The target is a succinate--hydroxymethylglutarate CoA-transferase-like protein from Euteleostomi.

Target sequence: MANELSYGKRGKRVFLKLKAFRTKDGYIVVGAGNDQQFATVCKILSLPEIIHDPKYKNNQQRVVNRKELIGILSARFLEEETSKWLDLFEGSGVPYGPINSMKQVFSDPQIRPDPAPK

Starting binder: MSELERELEEVKAEIERVSDEIDEEVEKLSPRRRAYYLFFKFIGDEIVDSVEEDGLDTIEDLLYIHRKVLEHFQEALAEIRAAQ

Computed backbone of the complex, before any changes:
Amino acid sequence: MANELSYGKRGKRVFLKLKAFRTKDGYIVVGAGNDQQFATVCKILSLPEIIHDPKYKNNQQRVVNRKELIGILSARFLEEETSKWLDLFEGSGVPYGPINSMKQVFSDPQIRPDPAPK
Amino acid sequence: MSELERELEEVKAEIERVSDEIDEEVEKLSPRRRAYYLFFKFIGDEIVDSVEEDGLDTIEDLLYIHRKVLEHFQEALAEIRAAQ
């Protein structure tokens, strides 16, 4: 069994690997490494119109228009408390978690190479 | 220049120091545990890099996030040492 942890592929910029967003009462960490995860984030944020907007339709366009897109996502995260976002992201398949508990965010076997060493 | 900017640079320097200590201490762990803590560091580095890349966050947000990453790295280092 390989510890196949990949420490980043050089060359291709990903719009949203992982970013801390301010919420009404704290911070949440969220990632969207592909179009499906991005669409899921948009749905959770109640921004379905963003999913098909030509400016954001694929990773390349999202990178070109990053400043505007991050601003839109950030404004939505600010509107609700961290606990509400955590509830909405549960089971979504999107990497997420509170800034105060990074271990909790990445304990999912799909994301990490091994279980926590306890 | 500003006091907050200087504080941020100090926190970033401390993150680097703790990261180096983690690298030293993980050499004593099983390959599985070593991979876990190195992946944990990669996640922390990614969070820090992303907020600096876009420049949309305030200096106070940057400082808060960097301090949280530092705290998490310090906790990881303590766990590694306690497992010895």

All structures and binding outcomes here come from prediction, not from experiment.

## Step 1: R32Q, Y36R, F39M, E46D

In the binder's second helix, Arg32 grazes the target's Asp114 and Pro115, Tyr36 rests on Arg112, Ala116 and Pro117, Phe39 meets Ile111 and Arg112, and Glu46 pairs with Lys17. Together, the swaps are predicted to enhance affinity, and all are kept.

Met39 now lies against the target's Phe106, while Asp46 touches Lys17 and Leu18 and hydrogen-bonds to the Leu18 backbone. These gains may outweigh Gln32 making no lasting contact and Arg36 sitting near the like-charged Lys103.

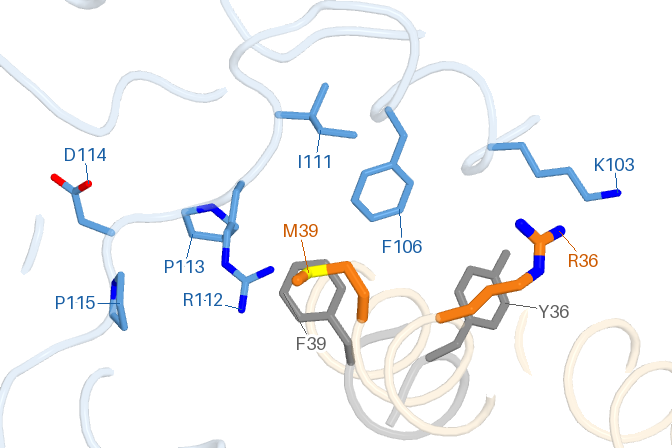
F39M and Y36R near the target's Lys103, Phe106 and Arg112, with old side chains gray, new ones orange and target residues blue. In every panel, a dashed line is a polar contact in that particular model; the text follows the consensus of the predictions, so the two can differ.

## Step 2: E53Q, H72L

The binder's Glu53, in the second helix, forms salt bridges with the target's Arg13 and Arg66; His72, in the third, touches Met102. Predicted binding after these swaps is about the same, and neither is kept.

Gln53 stays against Arg66 without the charge pairing, and Leu72 reaches Met102 and Lys103. The salt bridges may be worth little, or the added contact may offset their loss.

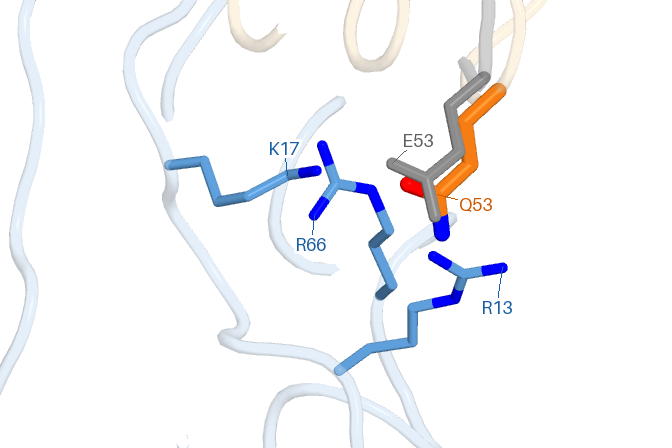
E53Q beside the target's Arg13, Lys17 and Arg66.

## Step 3: D46S, H72Q

The binder's Asp46 touches the target's Lys17 and Leu18, bonding to the latter's backbone, and His72 leans on Met102. With these swaps, the binder likely ranks above the best design so far, and both carry forward.

Ser46 retains only the Leu18 contact, but Gln72 hydrogen-bonds to the backbone of Ile99 and Met102. An amide can both donate and accept hydrogen bonds, which may suit this exposed main chain, though neither swap is tested alone.

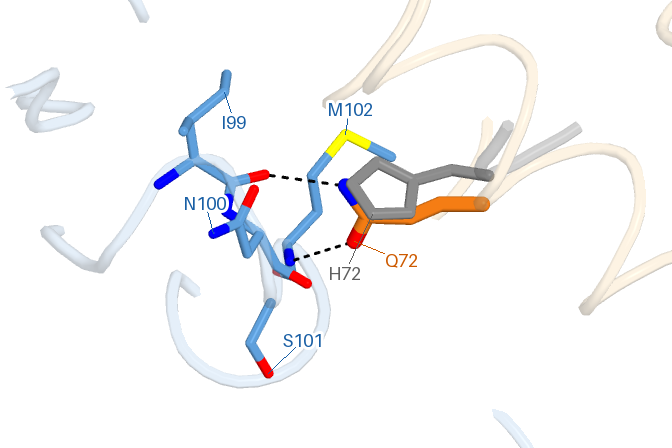
H72Q beside the target's Ile99, Asn100, Ser101 and Met102.

## Step 4: Y37M, I43L

In the binder's second helix, Tyr37 has no lasting target contact, whereas Ile43 nestles among the target's Leu18, Met102, Val105 and Phe106. The swaps probably impair binding greatly and are dropped.

Leu43 keeps Leu18 and Phe106 but loses the other partners, suggesting that this hydrophobic patch is sensitive to where a side chain branches. Met37 makes no steady contact, so any part it plays is unexplained.

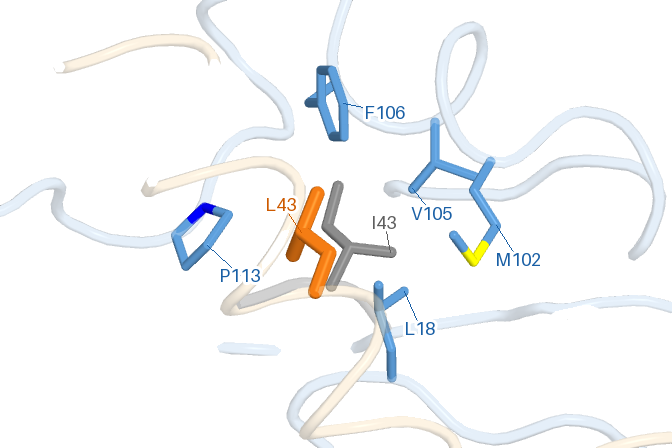
I43L among the target's Leu18, Met102, Val105 and Phe106.

## Step 5: I47D, E53D

The binder's Ile47, in the second helix, sits against the target's Val29, Ile99 and Met102; Glu53 pairs with Arg13 and touches Arg66. The variant is predicted to reduce affinity sharply and is set aside.

No reliable binding arrangement emerges. Burying a carboxylate among nonpolar groups is a plausible cause, although the shorter reach of Asp53 may contribute.

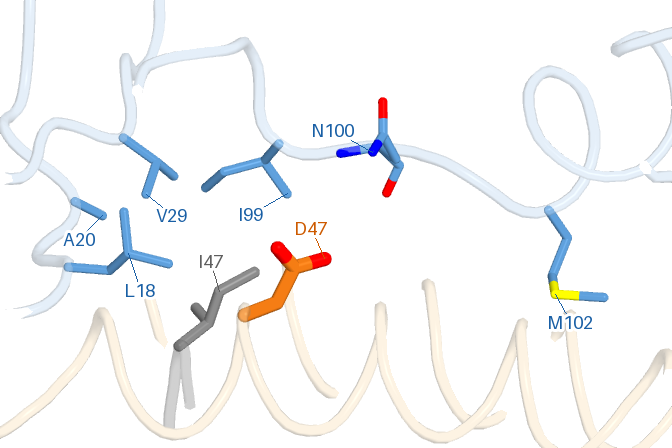
I47D near the target's Val29, Ile99 and Met102.

## Step 6: I65W, E79Y

In the binder's third helix, Ile65 contacts the target's Ala20 and Tyr27, while Glu79 has no steady partner. Computed binding after the swaps is much weaker, and both are discarded.

The model cannot place the binder with confidence. Tryptophan may be too bulky for the space beside these target strands.

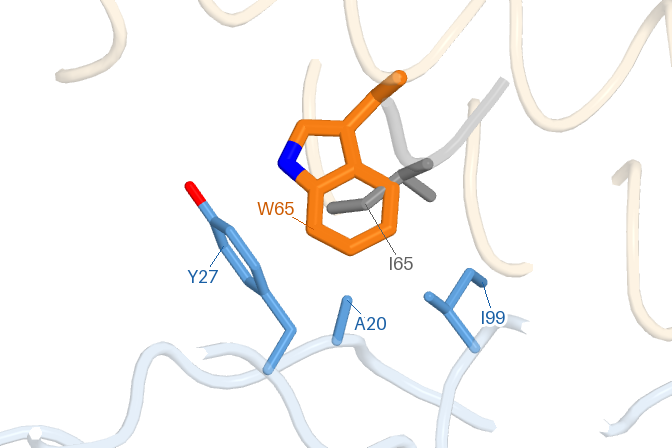
I65W near the target's Ala20, Tyr27 and Ile99.

## Step 7: Y37L, S46F, D54M, Q72T

The binder's Tyr37 has no regular partner, and Ser46 touches the target's Leu18. Asp54, ending the second helix, bridges to Lys19 and Arg66, and Gln72 bonds to the Ile99 and Met102 backbone. This variant likely ranks far below the best design so far and is not kept.

Its placement is uncertain. Methionine cannot form salt bridges, threonine may be too short to reach the backbone, and phenylalanine may crowd Leu18; these effects cannot be separated.

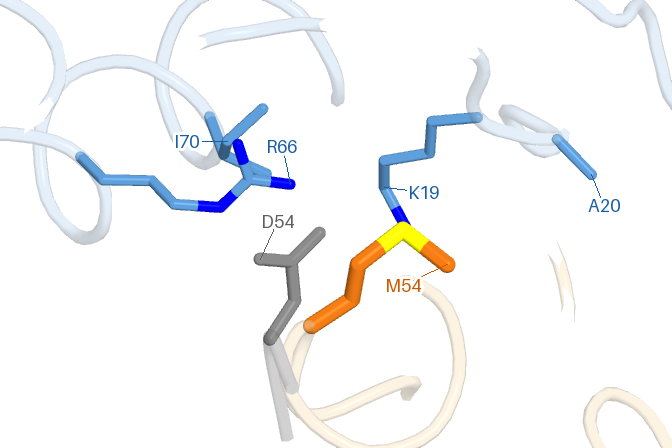
D54M, laid onto the earlier design's pose, near the target's Lys19, Arg66 and Ile70.

## Step 8: S50F, E79S

The binder's Ser50, in the second helix, hydrogen-bonds to the target's Leu18 backbone and touches Lys19; Glu79 has no lasting contact. The swaps probably do great harm to binding and are dropped.

No dependable complex results. A phenyl ring cannot replace the hydroxyl's bond and may not fit so close to the target's main chain.

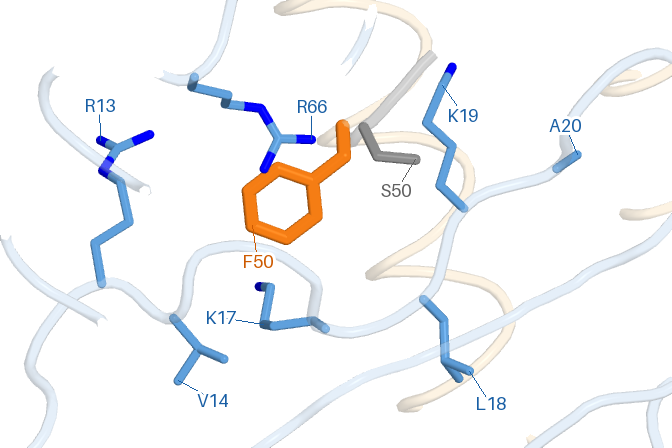
S50F, laid onto the earlier design's pose, near the target's Lys17, Leu18 and Lys19.

## Step 9: R36L, F40D

The binder's Arg36 only brushes the target's Phe106, Arg112 and Asp114, while Phe40, a helical turn along, covers Met102 and Lys103. The pair is predicted to lower affinity greatly and is rejected.

Both new side chains merely skim the target, and the binder's Gln72 loses its backbone bonds. Removing the nonpolar cover from Met102 may loosen the neighboring interface.

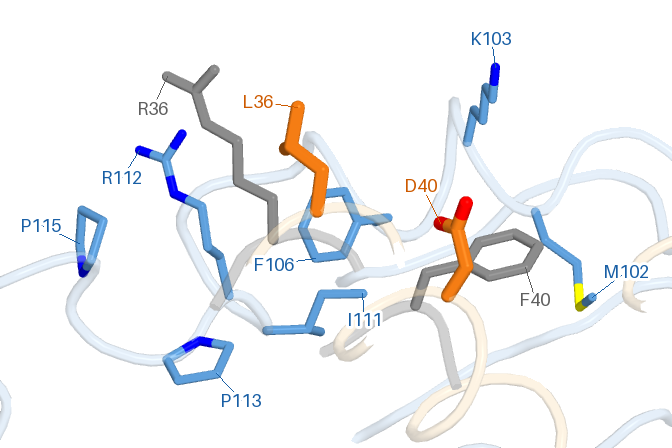
F40D and R36L near the target's Met102, Lys103 and Phe106.

## Step 10: R36Y, F40Y, I47K, K68S

The binder's Arg36 is barely engaged, Phe40 and Ile47 share the target's Met102, and Lys68, in the third helix, lies along Ile99 and Asn100. Modelled binding after the swaps is far weaker, so none is retained.

The binder finds no convincing position. A charge at 47 is again suspect, though the added hydroxyl at 40 and the shortened side chain at 68 could also matter.

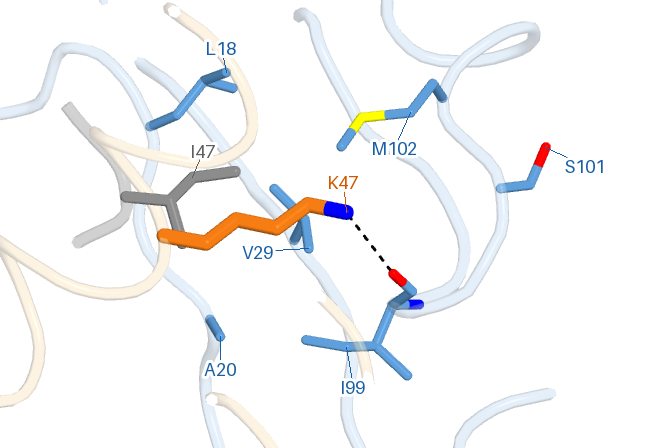
I47K near the target's Val29, Ile99 and Met102.

## Step 11: F40L, D61E

The binder's Phe40 rests on the target's Met102 and Lys103. Asp61, early in the third helix, pairs with Arg22 and hydrogen-bonds to Tyr27. With these swaps, the binder likely outranks the best design so far, and both are adopted.

Leu40 keeps the same partners; Glu61 retains Arg22 but leaves Tyr27. The binder's Phe42 now reaches Phe106, Val69 reaches Met102, and Lys68 bonds to Asn100, suggesting that the helices settle more closely.

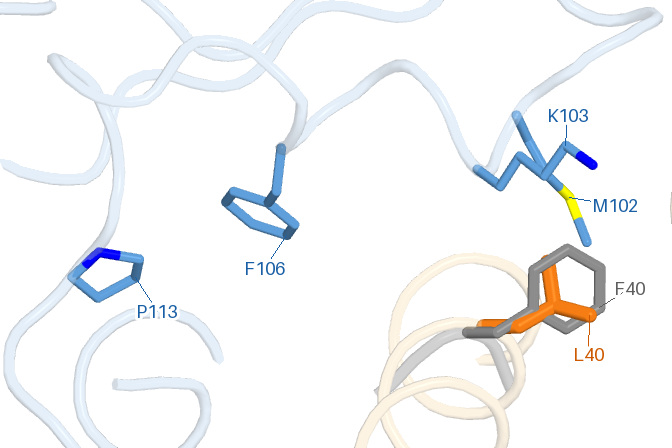
F40L beside the target's Met102, Lys103 and Phe106.

## Step 12: S46T, E53T, L56E, Q72E

The binder's Ser46 touches the target's Leu18, Glu53 pairs with Arg13 and Arg66, the loop residue Leu56 meets Ile70, and Gln72 bonds to the Ile99 and Met102 backbone. The swaps probably weaken binding severely and are abandoned.

No trustworthy arrangement is found. Among several possible causes, glutamate at 72 cannot donate a hydrogen bond to a backbone carbonyl as glutamine can.

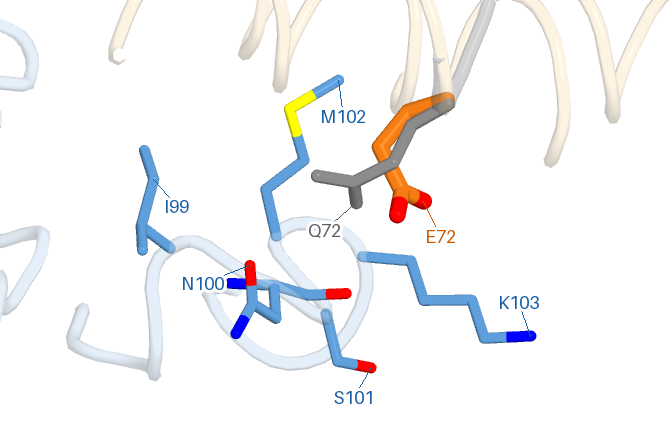
Q72E, laid onto the earlier design's pose, near the target's Ile99, Asn100 and Met102.

## Step 13: F42Q, S46E

In the binder's second helix, Phe42 lies against the target's Phe106 and Ser46 against Leu18. The variant is predicted to reduce affinity and is not carried forward.

Gln42 has no steady contact, while Glu46 touches both Lys17 and Leu18. The lost aromatic contact may be worth more than the extra reach at 46.

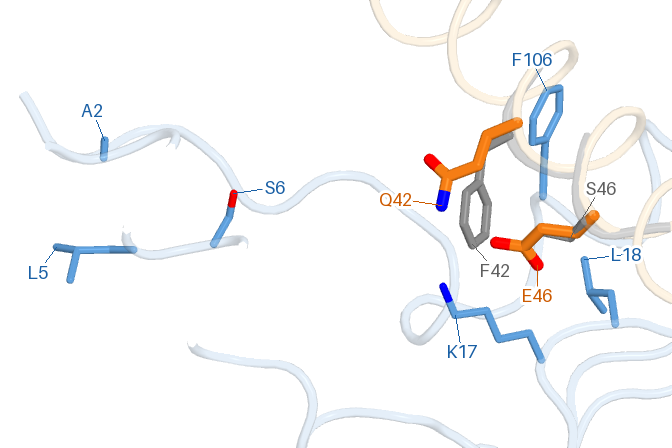
F42Q and S46E near the target's Lys17, Leu18 and Phe106.

## Step 14: E21Q, F42N, S46E, I47V

The binder's Glu21, in the first helix, has no target partner. Phe42 meets the target's Phe106, Ser46 meets Leu18, and Ile47 spans Val29 and Met102. Predicted binding after these swaps is weaker, and they are dropped.

Gln21 and Asn42 make no lasting contact, and Val47 keeps only Val29. Glu46 forms a salt bridge with Lys17, which apparently cannot repay the lost hydrophobic contacts.

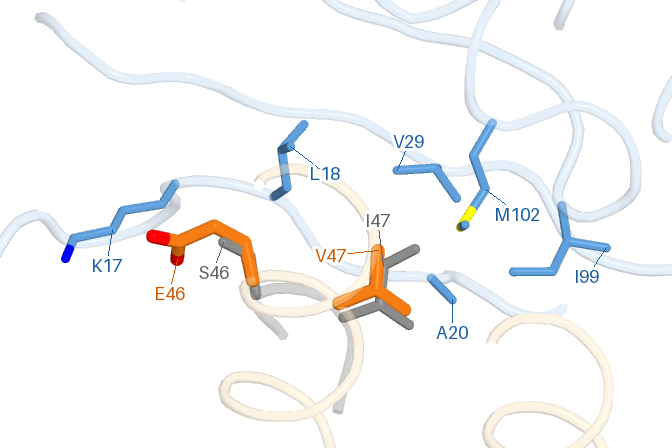
I47V and S46E near the target's Lys17, Leu18, Val29 and Met102.

## Step 15: L40Y, V69I

From the second and third helices, the binder's Leu40 and Val69 both touch the target's Met102, and Leu40 also meets Lys103. This variant likely falls far below the best design so far and is discarded.

Both positions lose Met102, and the binder's Lys68 lets go of Asn100. The larger side chains may disturb the fit, despite a new salt bridge from the binder's Glu75 to Lys103.

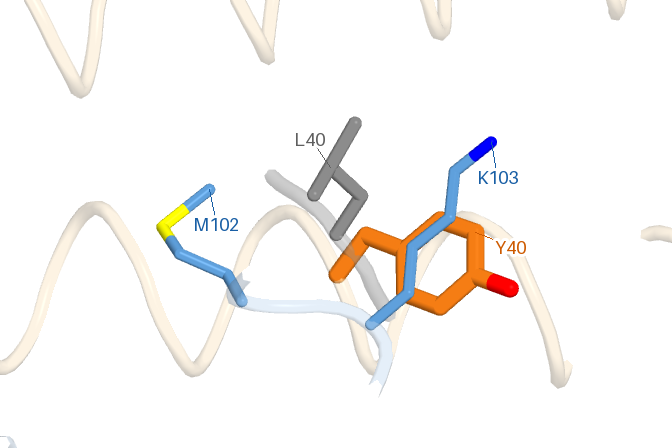
L40Y beside the target's Met102 and Lys103.

## Step 16: V51Q, E53W

Late in the binder's second helix, Val51 grazes the target's Lys19, and Glu53 pairs with Arg13 and Arg66. The swaps probably improve binding, and both are kept.

Gln51 hydrogen-bonds to the Ala20 backbone, while Trp53 lies against Arg13, Val63 and Arg66. An indole offers arginines a broad face for cation–π contact, which may more than replace the salt bridges. The swaps share the credit.

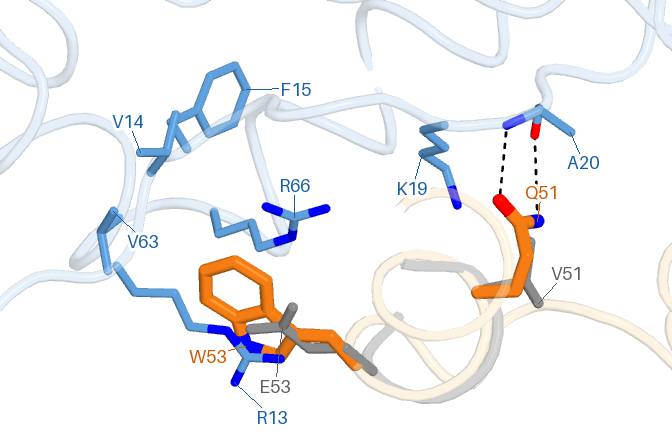
E53W and V51Q near the target's Arg13, Ala20, Val63 and Arg66.

## Step 17: I47W, Q72F

The binder's Ile47 contacts the target's Val29 and Met102, and Gln72 bonds to the Ile99 and Met102 backbone. The variant is predicted to cut affinity steeply and is set aside.

The complex is no longer confidently modelled. Tryptophan may overfill the site at 47, and phenylalanine cannot supply the hydrogen bonds at 72.

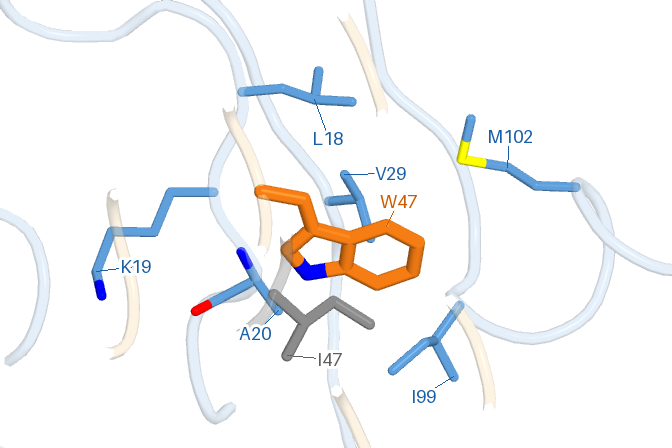
I47W near the target's Leu18, Val29, Ile99 and Met102.

## What this target wants

The best design comes from step 16 and carries R32Q, Y36R, F39M, F40L, E46S, V51Q, E53W, D61E and H72Q. It is predicted to bind far better than the start, with a confidently modelled interface.

Final binder: MSELERELEEVKAEIERVSDEIDEEVEKLSPQRRARYLMLKFIGDSIVDSQEWDGLDTIEELLYIHRKVLEQFQEALAEIRAAQ

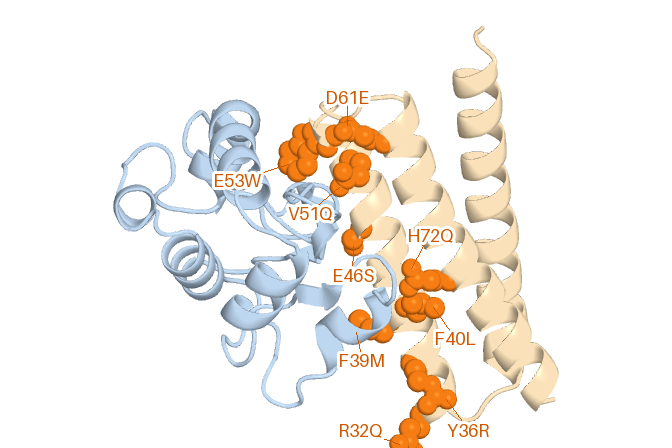
The final complex, with the target pale blue, the binder pale orange and side chains that differ from the start as orange spheres.

The predictions favor a closely fitted nonpolar center. The binder's Met39, Leu40, Phe42, Ile43, Ile47, Val69 and Phe73 cover the target's Leu18, Val29, Met102, Val105 and Phe106, while Tyr64 and Ile65 rest on Tyr27.

Around it, they favor neutral polar side chains that bond to the target's backbone: Ser50 to Leu18, Gln51 to Ala20, and Gln72 to Ile99 and Met102. They also favor a small serine at 46, Lys68 beside the target's Asn100, a broad aromatic at 53 against Arg13 and Arg66, and acids at 54 and 61 facing Lys19, Arg66 and Arg22.

Since swaps always come in groups, the cautions are inferences. The predictions disfavor charge at binder position 47, acid or tyrosine at 40, polar residues at 42, bulky rings at 47, 50 and 65, and the loss of the amide at 72. Even conservative swaps at 43, 47 and 69 accompany weaker predicted binding, so shape appears to matter as much as hydrophobicity.